Mutating a minibinder against a Holliday junction resolvase

The starting design is a 63-residue minibinder with two helices, and modeling finds no reliable way to seat it on its target, a Holliday junction resolvase from an unclassified Caudoviricetes phage (possibly a single domain of it). Every complex here is a computer model, and every binding outcome a prediction rather than a measurement.

Target: MSTPVILTFDLATTSGWCCGDGASSPDLGHVTMPSTPTKKGYQELGAFMDFWDAWVTKHLDRLQPTVVGFEAPLVPQPKYNPVTRKVTQSTSMQTMRKLYALPSILEMHCHRRGIECSEVNLKSVKARLAGKGNADKADMVAMARRCGMRPKTHDEADAFGIWLYALRYYAPQHQQAWDKKLYSGLV

Starting design: NKKEEAEKQRDELSKINFKAREIVKKISKKSGGEGSKILKNFLISFSRYLDPIFDYLEKIIKQ

In silico complex, binder last:
Amino acid sequence: MSTPVILTFDLATTSGWCCGDGASSPDLGHVTMPSTPTKKGYQELGAFMDFWDAWVTKHLDRLQPTVVGFEAPLVPQPKYNPVTRKVTQSTSMQTMRKLYALPSILEMHCHRRGIECSEVNLKSVKARLAGKGNADKADMVAMARRCGMRPKTHDEADAFGIWLYALRYYAPQHQQAWDKKLYSGLV
Amino acid sequence: NKKEEAEKQRDELSKINFKAREIVKKISKKSGGEGSKILKNFLISFSRYLDPIFDYLEKIIKQ
Repeated sequence: MSTPVILTFDLATTSGWCCGDGASSPDLGHVTMPSTPTKKGYQELGAFMDFWDAWVTKHLDRLQPTVVGFEAPLVPQPKYNPVTRKVTQSTSMQTMRKLYALPSILEMHCHRRGIECSEVNLKSVKARLAGKGNADKADMVAMARRCGMRPKTHDEADAFGIWLYALRYYAPQHQQAWDKKLYSGLV
Repeated sequence: NKKEEAEKQRDELSKINFKAREIVKKISKKSGGEGSKILKNFLISFSRYLDPIFDYLEKIIKQ
């Protein structure tokens, strides 16, 4: 049975991605969604979605993953402040639509291609791989470097963490070799 | 509720794992080559024993 090709994303307005089969070092990268300051309303969202759709198409064609894992971006919810007795909303509806579109379009493409696609909890990834569930950006970069990776951004390090987490489920035959890398620098 | 309880338990398990890593790191600084190898193998084994517990908790969190 062929080894799965695992592609993972830390989805945000700058998304990290990581892709590999676990037999060798995976590829790392990131993508930043375009700014469209001259576009308004539905034209801005349309351009955002169009860019993401084209990007996903190109990279699924190039990388040929058999499995996709992702962490959806956090979409802030309205908050009630019991001291001030005010409800606050930190994120516009337009921004929320953009953030929801990232996992939605990715899952649609995976469905069309018959690629298994699942959501991963980054806090769980951090708990298992970085030694604490509240690991910060430096912790995740340090973890990735201990495994021999050279992430260019914090987003790439997070995507690598998700990839390494997914490896346990989709390519467990490679888990021991990666565990040795993960823990060798700690002792 | 079950999801919130599982999240707390996962965070507690992560703290235990992190503390074990810190203890091993301190011991390893004072150990020679063979001692360091033993401690590395212990850490790998300890983390693998925790995997089924993390997997169980994470299933509950995803519900």

Each round mutates the binder's parent sequence, the best design so far, and is compared with it. Binder positions 10 to 28 lie in the first helix, and 36 to 61 in the second.

1. Ser14 to Gly, Arg21 to Met and Ile44 to Val alter residues with no settled contacts. Is the binder predicted to attach better afterward? Result: Yes, far better, and this becomes the parent sequence. Met21 rests on the target's Tyr183 and Leu186, Val44 lies against its Asp179 and Lys180, and Gly14 grazes its Ala127 and Gly131. Methionine plausibly suits that hydrophobic patch, but the three mutations cannot be judged separately.

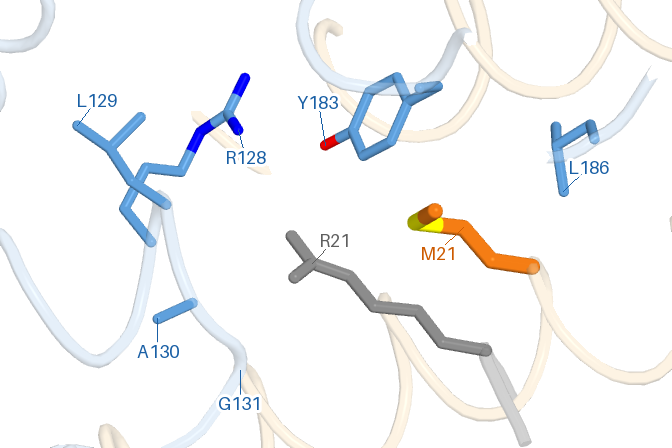
Arg21 to Met near the target's Tyr183 and Leu186, with the old side chain gray, the new one orange and target residues blue. Each close-up shows one of several predicted models, with close polar atoms joined by dashes; the text goes by what most predictions agree on, which may be fewer bonds.

2. Arg10 to Asn replaces a residue lying along the target's Lys123, Ser124 and Ala127 and hydrogen bonding to Ser124. Ile61 to Thr changes one that brushes the target's Asn121. Would this variant be a stronger or weaker predicted candidate? Result: Much weaker, it seems, and it is dropped. No dependable pose remains. Asparagine may lack arginine's reach, though Thr61 could also matter.

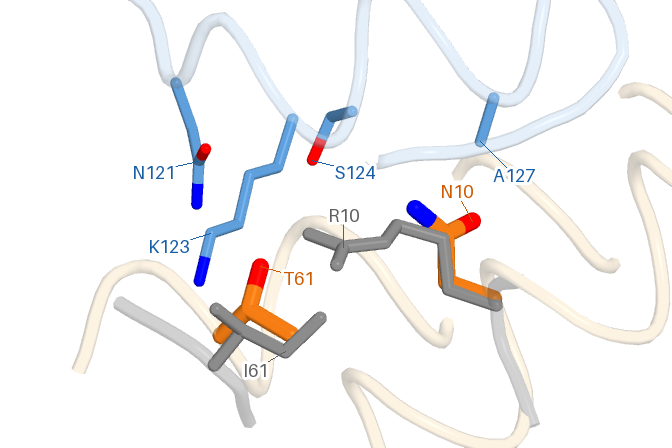
Arg10 to Asn and Ile61 to Thr, with the target's Asn121, Lys123, Ser124 and Ala127.

3. Asn41 to Gln, Asp51 to Glu and Phe54 to Val come together. Asn41 skims the target's Lys180, Asp51 forms salt bridges with its Arg128 and Arg168 and a hydrogen bond with its Gln175, and Phe54 leans on Arg128. Will the modeled target be bound less tightly? Result: Yes, far less, so the parent sequence stays. The binder's placement becomes uncertain. Lengthening the acid and removing the ring could each disturb the fit around Arg128.

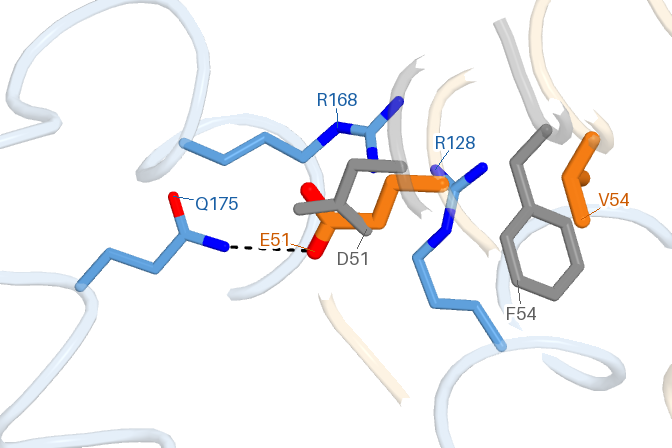
Asp51 to Glu and Phe54 to Val, with the target's Arg128, Arg168 and Gln175.

4. Gly14 to Tyr, Arg48 to Glu and Phe54 to Glu affect, respectively, slight contacts with the target's Ala127 and Gly131, slight contacts with its Gln175, Gln176 and Asp179, and packing on its Arg128. Is attachment expected to improve? Result: No, it is far poorer, and all three are discarded. The model cannot settle on a pose. Crowding by Tyr14, repulsion between Glu48 and Asp179, and loss of the Phe54 ring are all possible causes.

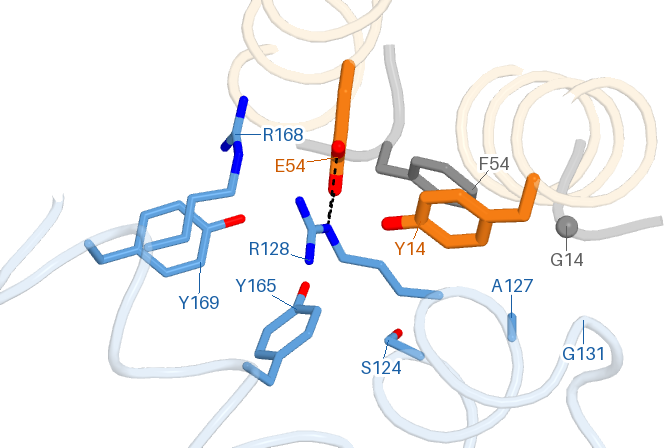
Phe54 to Glu and Gly14 to Tyr, near the target's Ala127, Arg128 and Gly131.

5. Ser47 to Lys replaces a side chain that touches and hydrogen bonds to the target's Tyr183. Does this make a stronger or weaker candidate in the model? Result: Stronger, it seems, and Lys47 is kept. It stretches across the target's Asp179, Leu182 and Tyr183, forming a salt bridge with Asp179. A long carbon chain with a positive tip probably suits this partly greasy, partly acidic spot. Elsewhere, binder Asp55 gains a salt bridge to the target's Arg128.

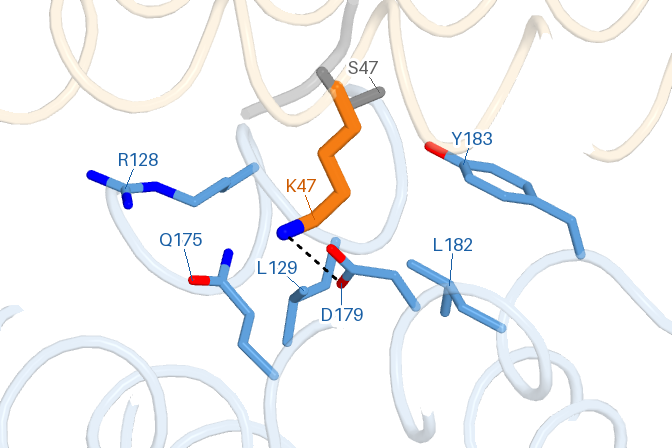
Ser47 to Lys beside the target's Asp179, Leu182 and Tyr183.

6. Asn17 to Leu changes a residue only lightly touching the target's Arg128 and Tyr183. Is looser binding predicted? Result: No, it is about equally tight, and the parent sequence is unchanged. Leucine makes the same faint contacts, apparently adding little in this setting.

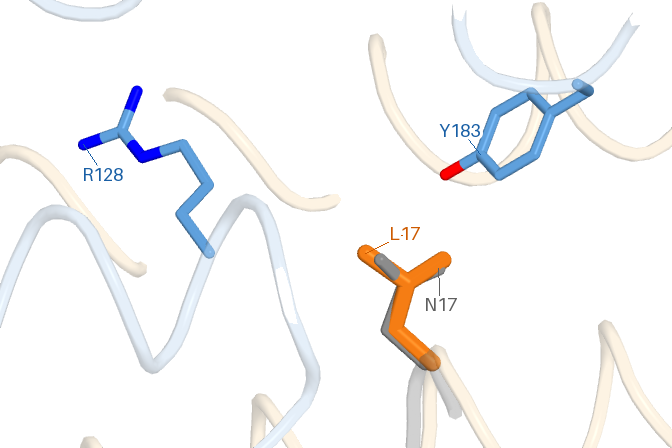
Asn17 to Leu near the target's Arg128 and Tyr183.

7. Lys40 to Leu swaps a residue resting on Val187, the target's last residue. Does the modeled binder attach better than before? Result: Yes, and Leu40 carries forward. It lies against the target's Tyr183 and Ser184, where a nonpolar side chain likely covers the aromatic ring better. Binder Asn17 also gains a hydrogen bond to Tyr183, and binder Ser28 one to the target's Leu186 backbone.

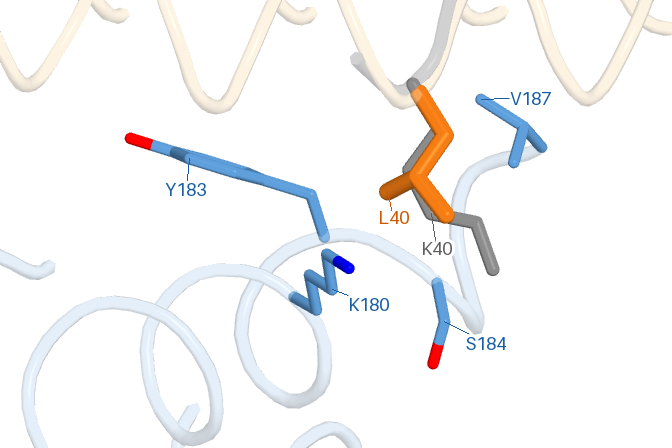
Lys40 to Leu among the target's Lys180, Tyr183, Ser184 and Val187.

8. Ser36 to Lys changes a contact with the target's Val187. Glu58 to Asp shortens an acid that touches the target's Ser124, hydrogen bonds to its Tyr165 and pairs with its Arg128. Stronger or weaker as a predicted binder? Result: Stronger, it seems, and both join the parent sequence. Lys36 and binder Ser28 now hydrogen bond to the Val187 backbone. Asp58 keeps the bonds to Tyr165 and Arg128 and adds a hydrogen bond to Ser124. Either mutation could account for the gain.

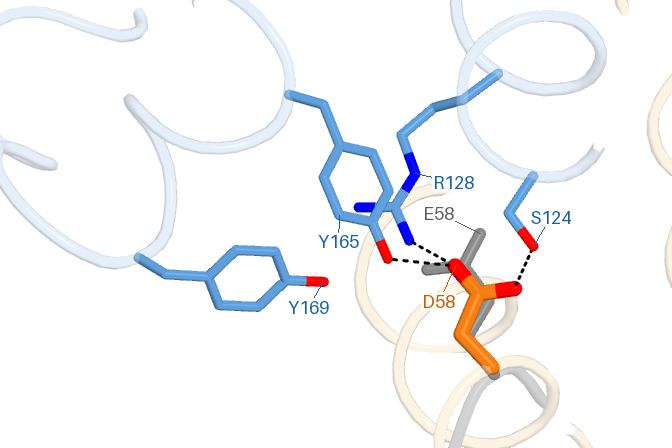
Glu58 to Asp with the target's Ser124, Arg128 and Tyr165.

9. Gly14 to Ser, Met21 to Arg and Lys47 to Ser restore three starting residues. On the target, Gly14 grazes Ala127, Gly131 and Lys132, Met21 covers Tyr183 and Leu186, and Lys47 spans Asp179, Leu182 and Tyr183. Will the computed grip loosen? Result: Yes, greatly, so the reversals are dropped. Ser14 and Arg21 hydrogen bond to the target's backbone, and Ser47 to Tyr183. These bonds apparently cannot offset the costs, which may include losing the Asp179 salt bridge and placing Arg21 near the target's like-charged Arg146.

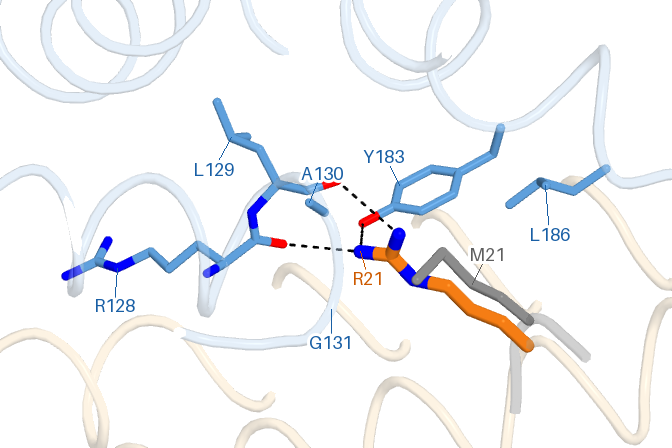
Met21 to Arg near the target's Arg128, Leu129, Tyr183 and Leu186.

10. Arg48 to Gln replaces a residue that now has no consistent contact with the target. Is better attachment predicted? Result: No, it is about as before, and Arg48 stays. Glutamine only skims the target's Gln176 and Asp179, suggesting that this position contributes little.

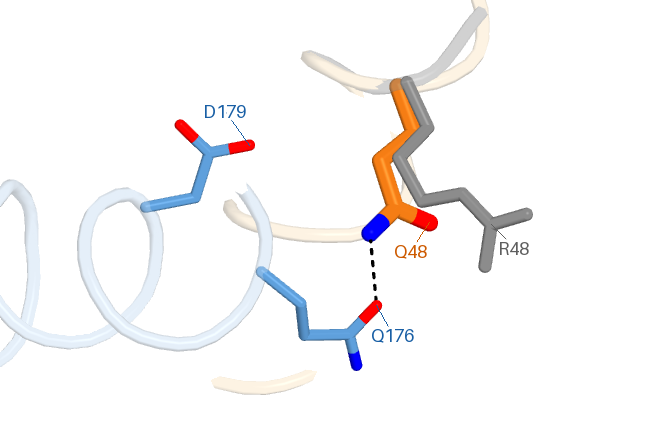
Arg48 to Gln near the target's Gln176 and Asp179.

11. Asp55 to Glu lengthens an acid that forms salt bridges with the target's Arg128 and Arg168 and touches and hydrogen bonds to its Tyr169. Would the modeled candidate be stronger or weaker? Result: Weaker, it seems, so Asp55 remains. Glutamate holds Arg168 and Tyr169 but loses Arg128. The extra carbon probably misplaces the charge for reaching both arginines.

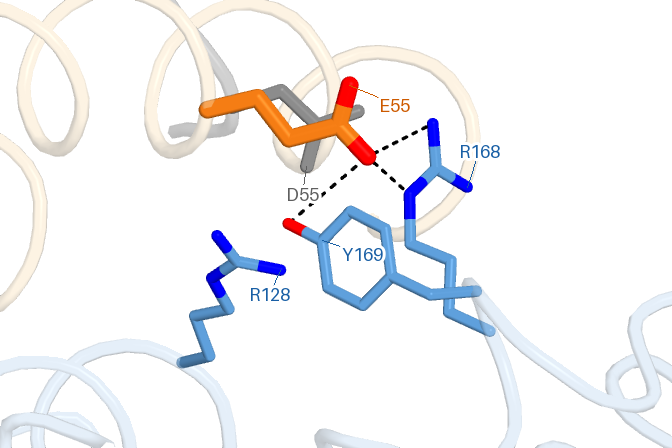
Asp55 to Glu with the target's Arg128, Arg168 and Tyr169.

12. Asp51 to Ser removes an acid that pairs with the target's Arg128 and Arg168 and hydrogen bonds to its Gln175, while sitting close to its like-charged Asp179. Is the target expected to be held less tightly? Result: Yes, and the mutation is not kept. Serine merely rests on Arg168. The lost salt bridges seem to outweigh any relief from repulsion.

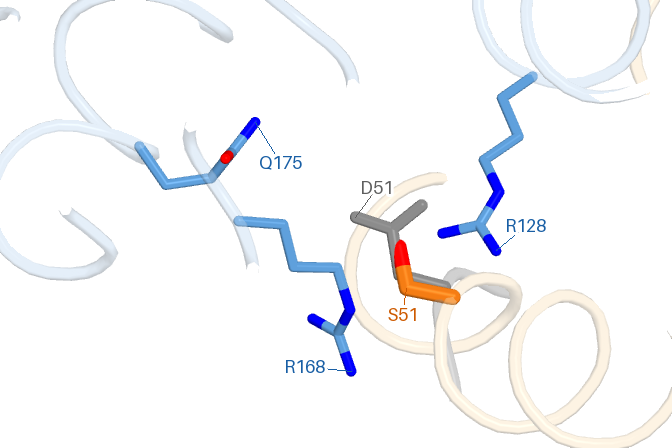
Asp51 to Ser with the target's Arg128, Arg168 and Gln175.

13. Asp51 to Gln puts a longer, neutral amide in place of that same acid between the target's arginines. Does the binder attach better in the model? Result: No, far less well, and Asp51 stays. Glutamine hydrogen bonds to Arg128 and touches Arg168, but cannot form salt bridges. Negative charge again appears important, though the contacts do not explain why glutamine fares worse than serine.

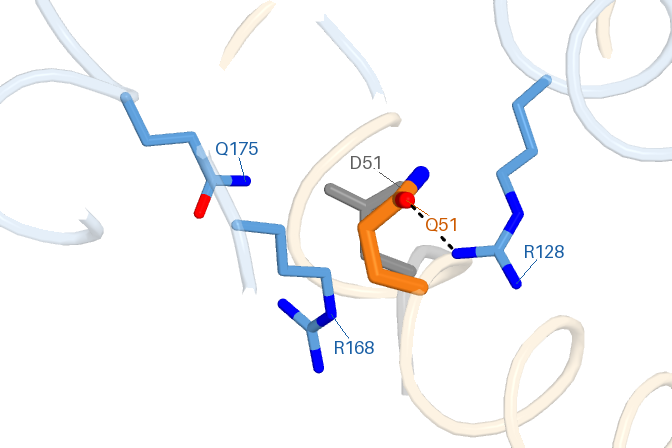
Asp51 to Gln with the target's Arg128, Arg168 and Gln175.

14. Lys47 to Asn shortens the side chain that crosses the target's Leu182 and Tyr183 and pairs with its Asp179. Is this a stronger or weaker candidate by prediction? Result: Much weaker, it seems, and Lys47 is retained. Like serine, asparagine engages only Tyr183, by packing and a hydrogen bond. Both probably lack the length and charge this site favors.

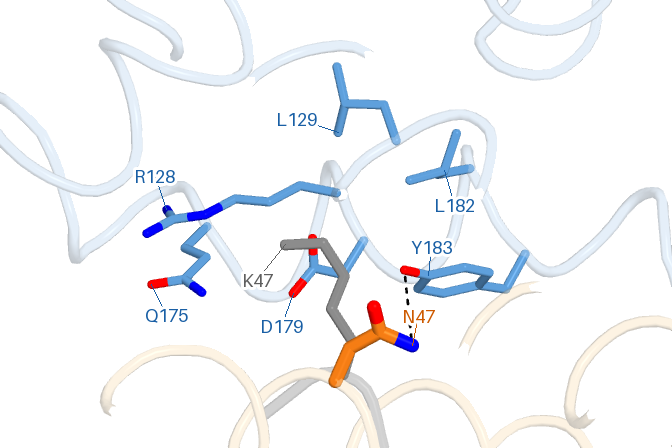
Lys47 to Asn beside the target's Asp179, Leu182 and Tyr183.

15. Val24 to Asp changes a residue that just brushes the target's Val187. Will predicted binding be less tight? Result: Yes, far less, so Val24 stays. Aspartate grazes the target's Tyr183, Leu186 and Val187, and binder Ser28 loses its hydrogen bond to the Val187 backbone. A charge is probably costly in these hydrophobic surroundings, even with so little direct contact.

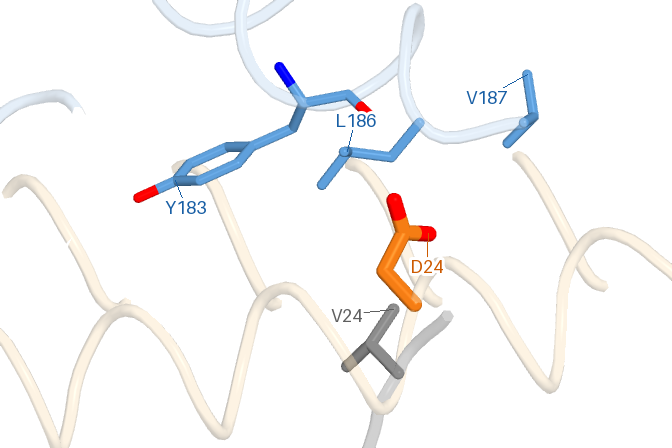
Asp replacing Val24 near the target's Tyr183, Leu186 and Val187.

16. Asn17 to Leu returns, now in a parent sequence carrying Lys36, Leu40 and Asp58, where Asn17 hydrogen bonds to the target's Arg128 backbone. Is the binder computed to attach better? Result: Yes, and Leu17 is adopted. It lightly touches the target's Ala127, Arg128 and Tyr183, while binder Phe18 gains packing on the target's Lys132. These modest contacts do not clearly explain the gain, but comparison with round 6 suggests that a mutation's value depends on the surrounding sequence.

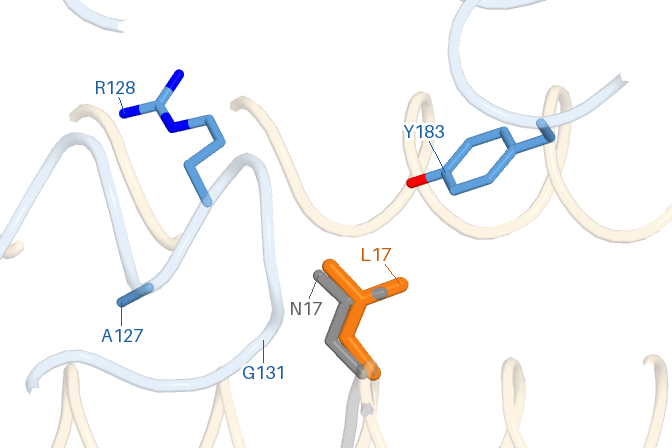
Asn17 to Leu near the target's Ala127, Arg128, Gly131 and Tyr183.

17. Lys36 to Arg alters a contact with the target's Val187, while Asp55 to Glu revisits the acid bonded to its Arg128, Arg168 and Tyr169. Would the pair give a stronger or weaker modeled candidate? Result: Much weaker, it seems, and neither is kept. Arg36 still rests on Val187, but both Glu55 and binder Asp51 lose their salt bridges to Arg128. Round 11 points toward Glu55 as a contributor, while Arg36's share is unknown.

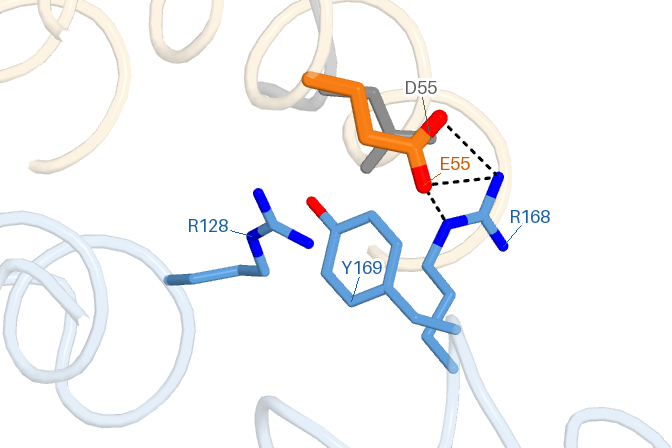
Asp55 to Glu with the target's Arg128, Arg168 and Tyr169.

18. Arg10 to Lys, Gly14 to Leu and Asp58 to Thr come together. On the target, Arg10 lies along Lys123, Ser124 and Ala127 and bonds to Ser124, Gly14 skims Ala127 and Gly131, and Asp58 bonds to Ser124, Tyr165 and Arg128. Is a looser hold predicted? Result: Yes, far looser, and the parent sequence stands. Lys10 hardly reaches Ser124, Leu14 presses on Ala127 and Arg128, and Thr58 makes no lasting contact. Binder Asp55 also loses Arg128. Disruption of this polar network is a likely cause, though no single mutation can be blamed.

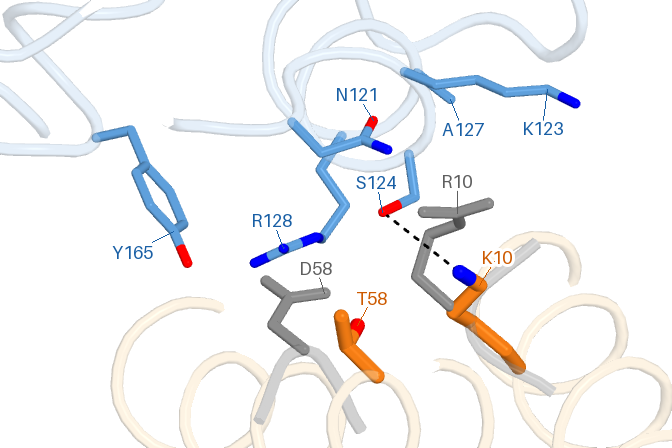
Arg10 to Lys and Asp58 to Thr, near the target's Ser124, Arg128 and Tyr165.

The best design comes from round 16, with a confidently modeled interface and far better predicted binding than the start. It carries Gly14, Leu17, Met21, Lys36, Leu40, Val44, Lys47 and Asp58.

Final design: NKKEEAEKQRDELGKILFKAMEIVKKISKKSGGEGKKILLNFLVSFKRYLDPIFDYLDKIIKQ

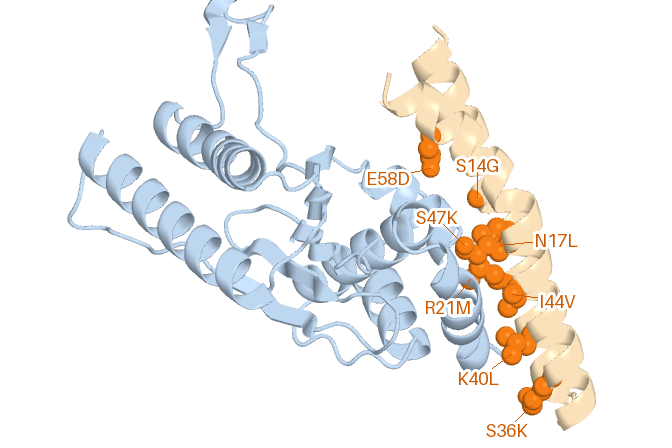
The whole final complex, with the target pale blue, the binder pale orange and side chains that differ from the start as orange spheres.

What does this target want from a binder? The predictions favor short acids facing its Arg128 and Arg168, namely binder Asp51 and Asp55, with Asp58 linking Arg128 to the target's Ser124 and Tyr165. They favor a long positive side chain at binder position 47, reaching across the target's Leu182 and Tyr183 to its Asp179. Around the target's Tyr183, Leu186 and Val187, they favor nonpolar binder residues such as Met21, Val24, Leu40 and Leu43, with Leu17 helping in the later parent sequence.

Binder Arg10, Gly14 and Phe54 near the target's Ala127, along with Lys36 and Val44, also belong to the favored design, though none is tested alone. The predictions argue against neutralizing Asp51, lengthening Asp55, putting a short polar residue at 47 or placing an acid at 24. Extra hydrogen bonds do not by themselves ensure better predicted binding.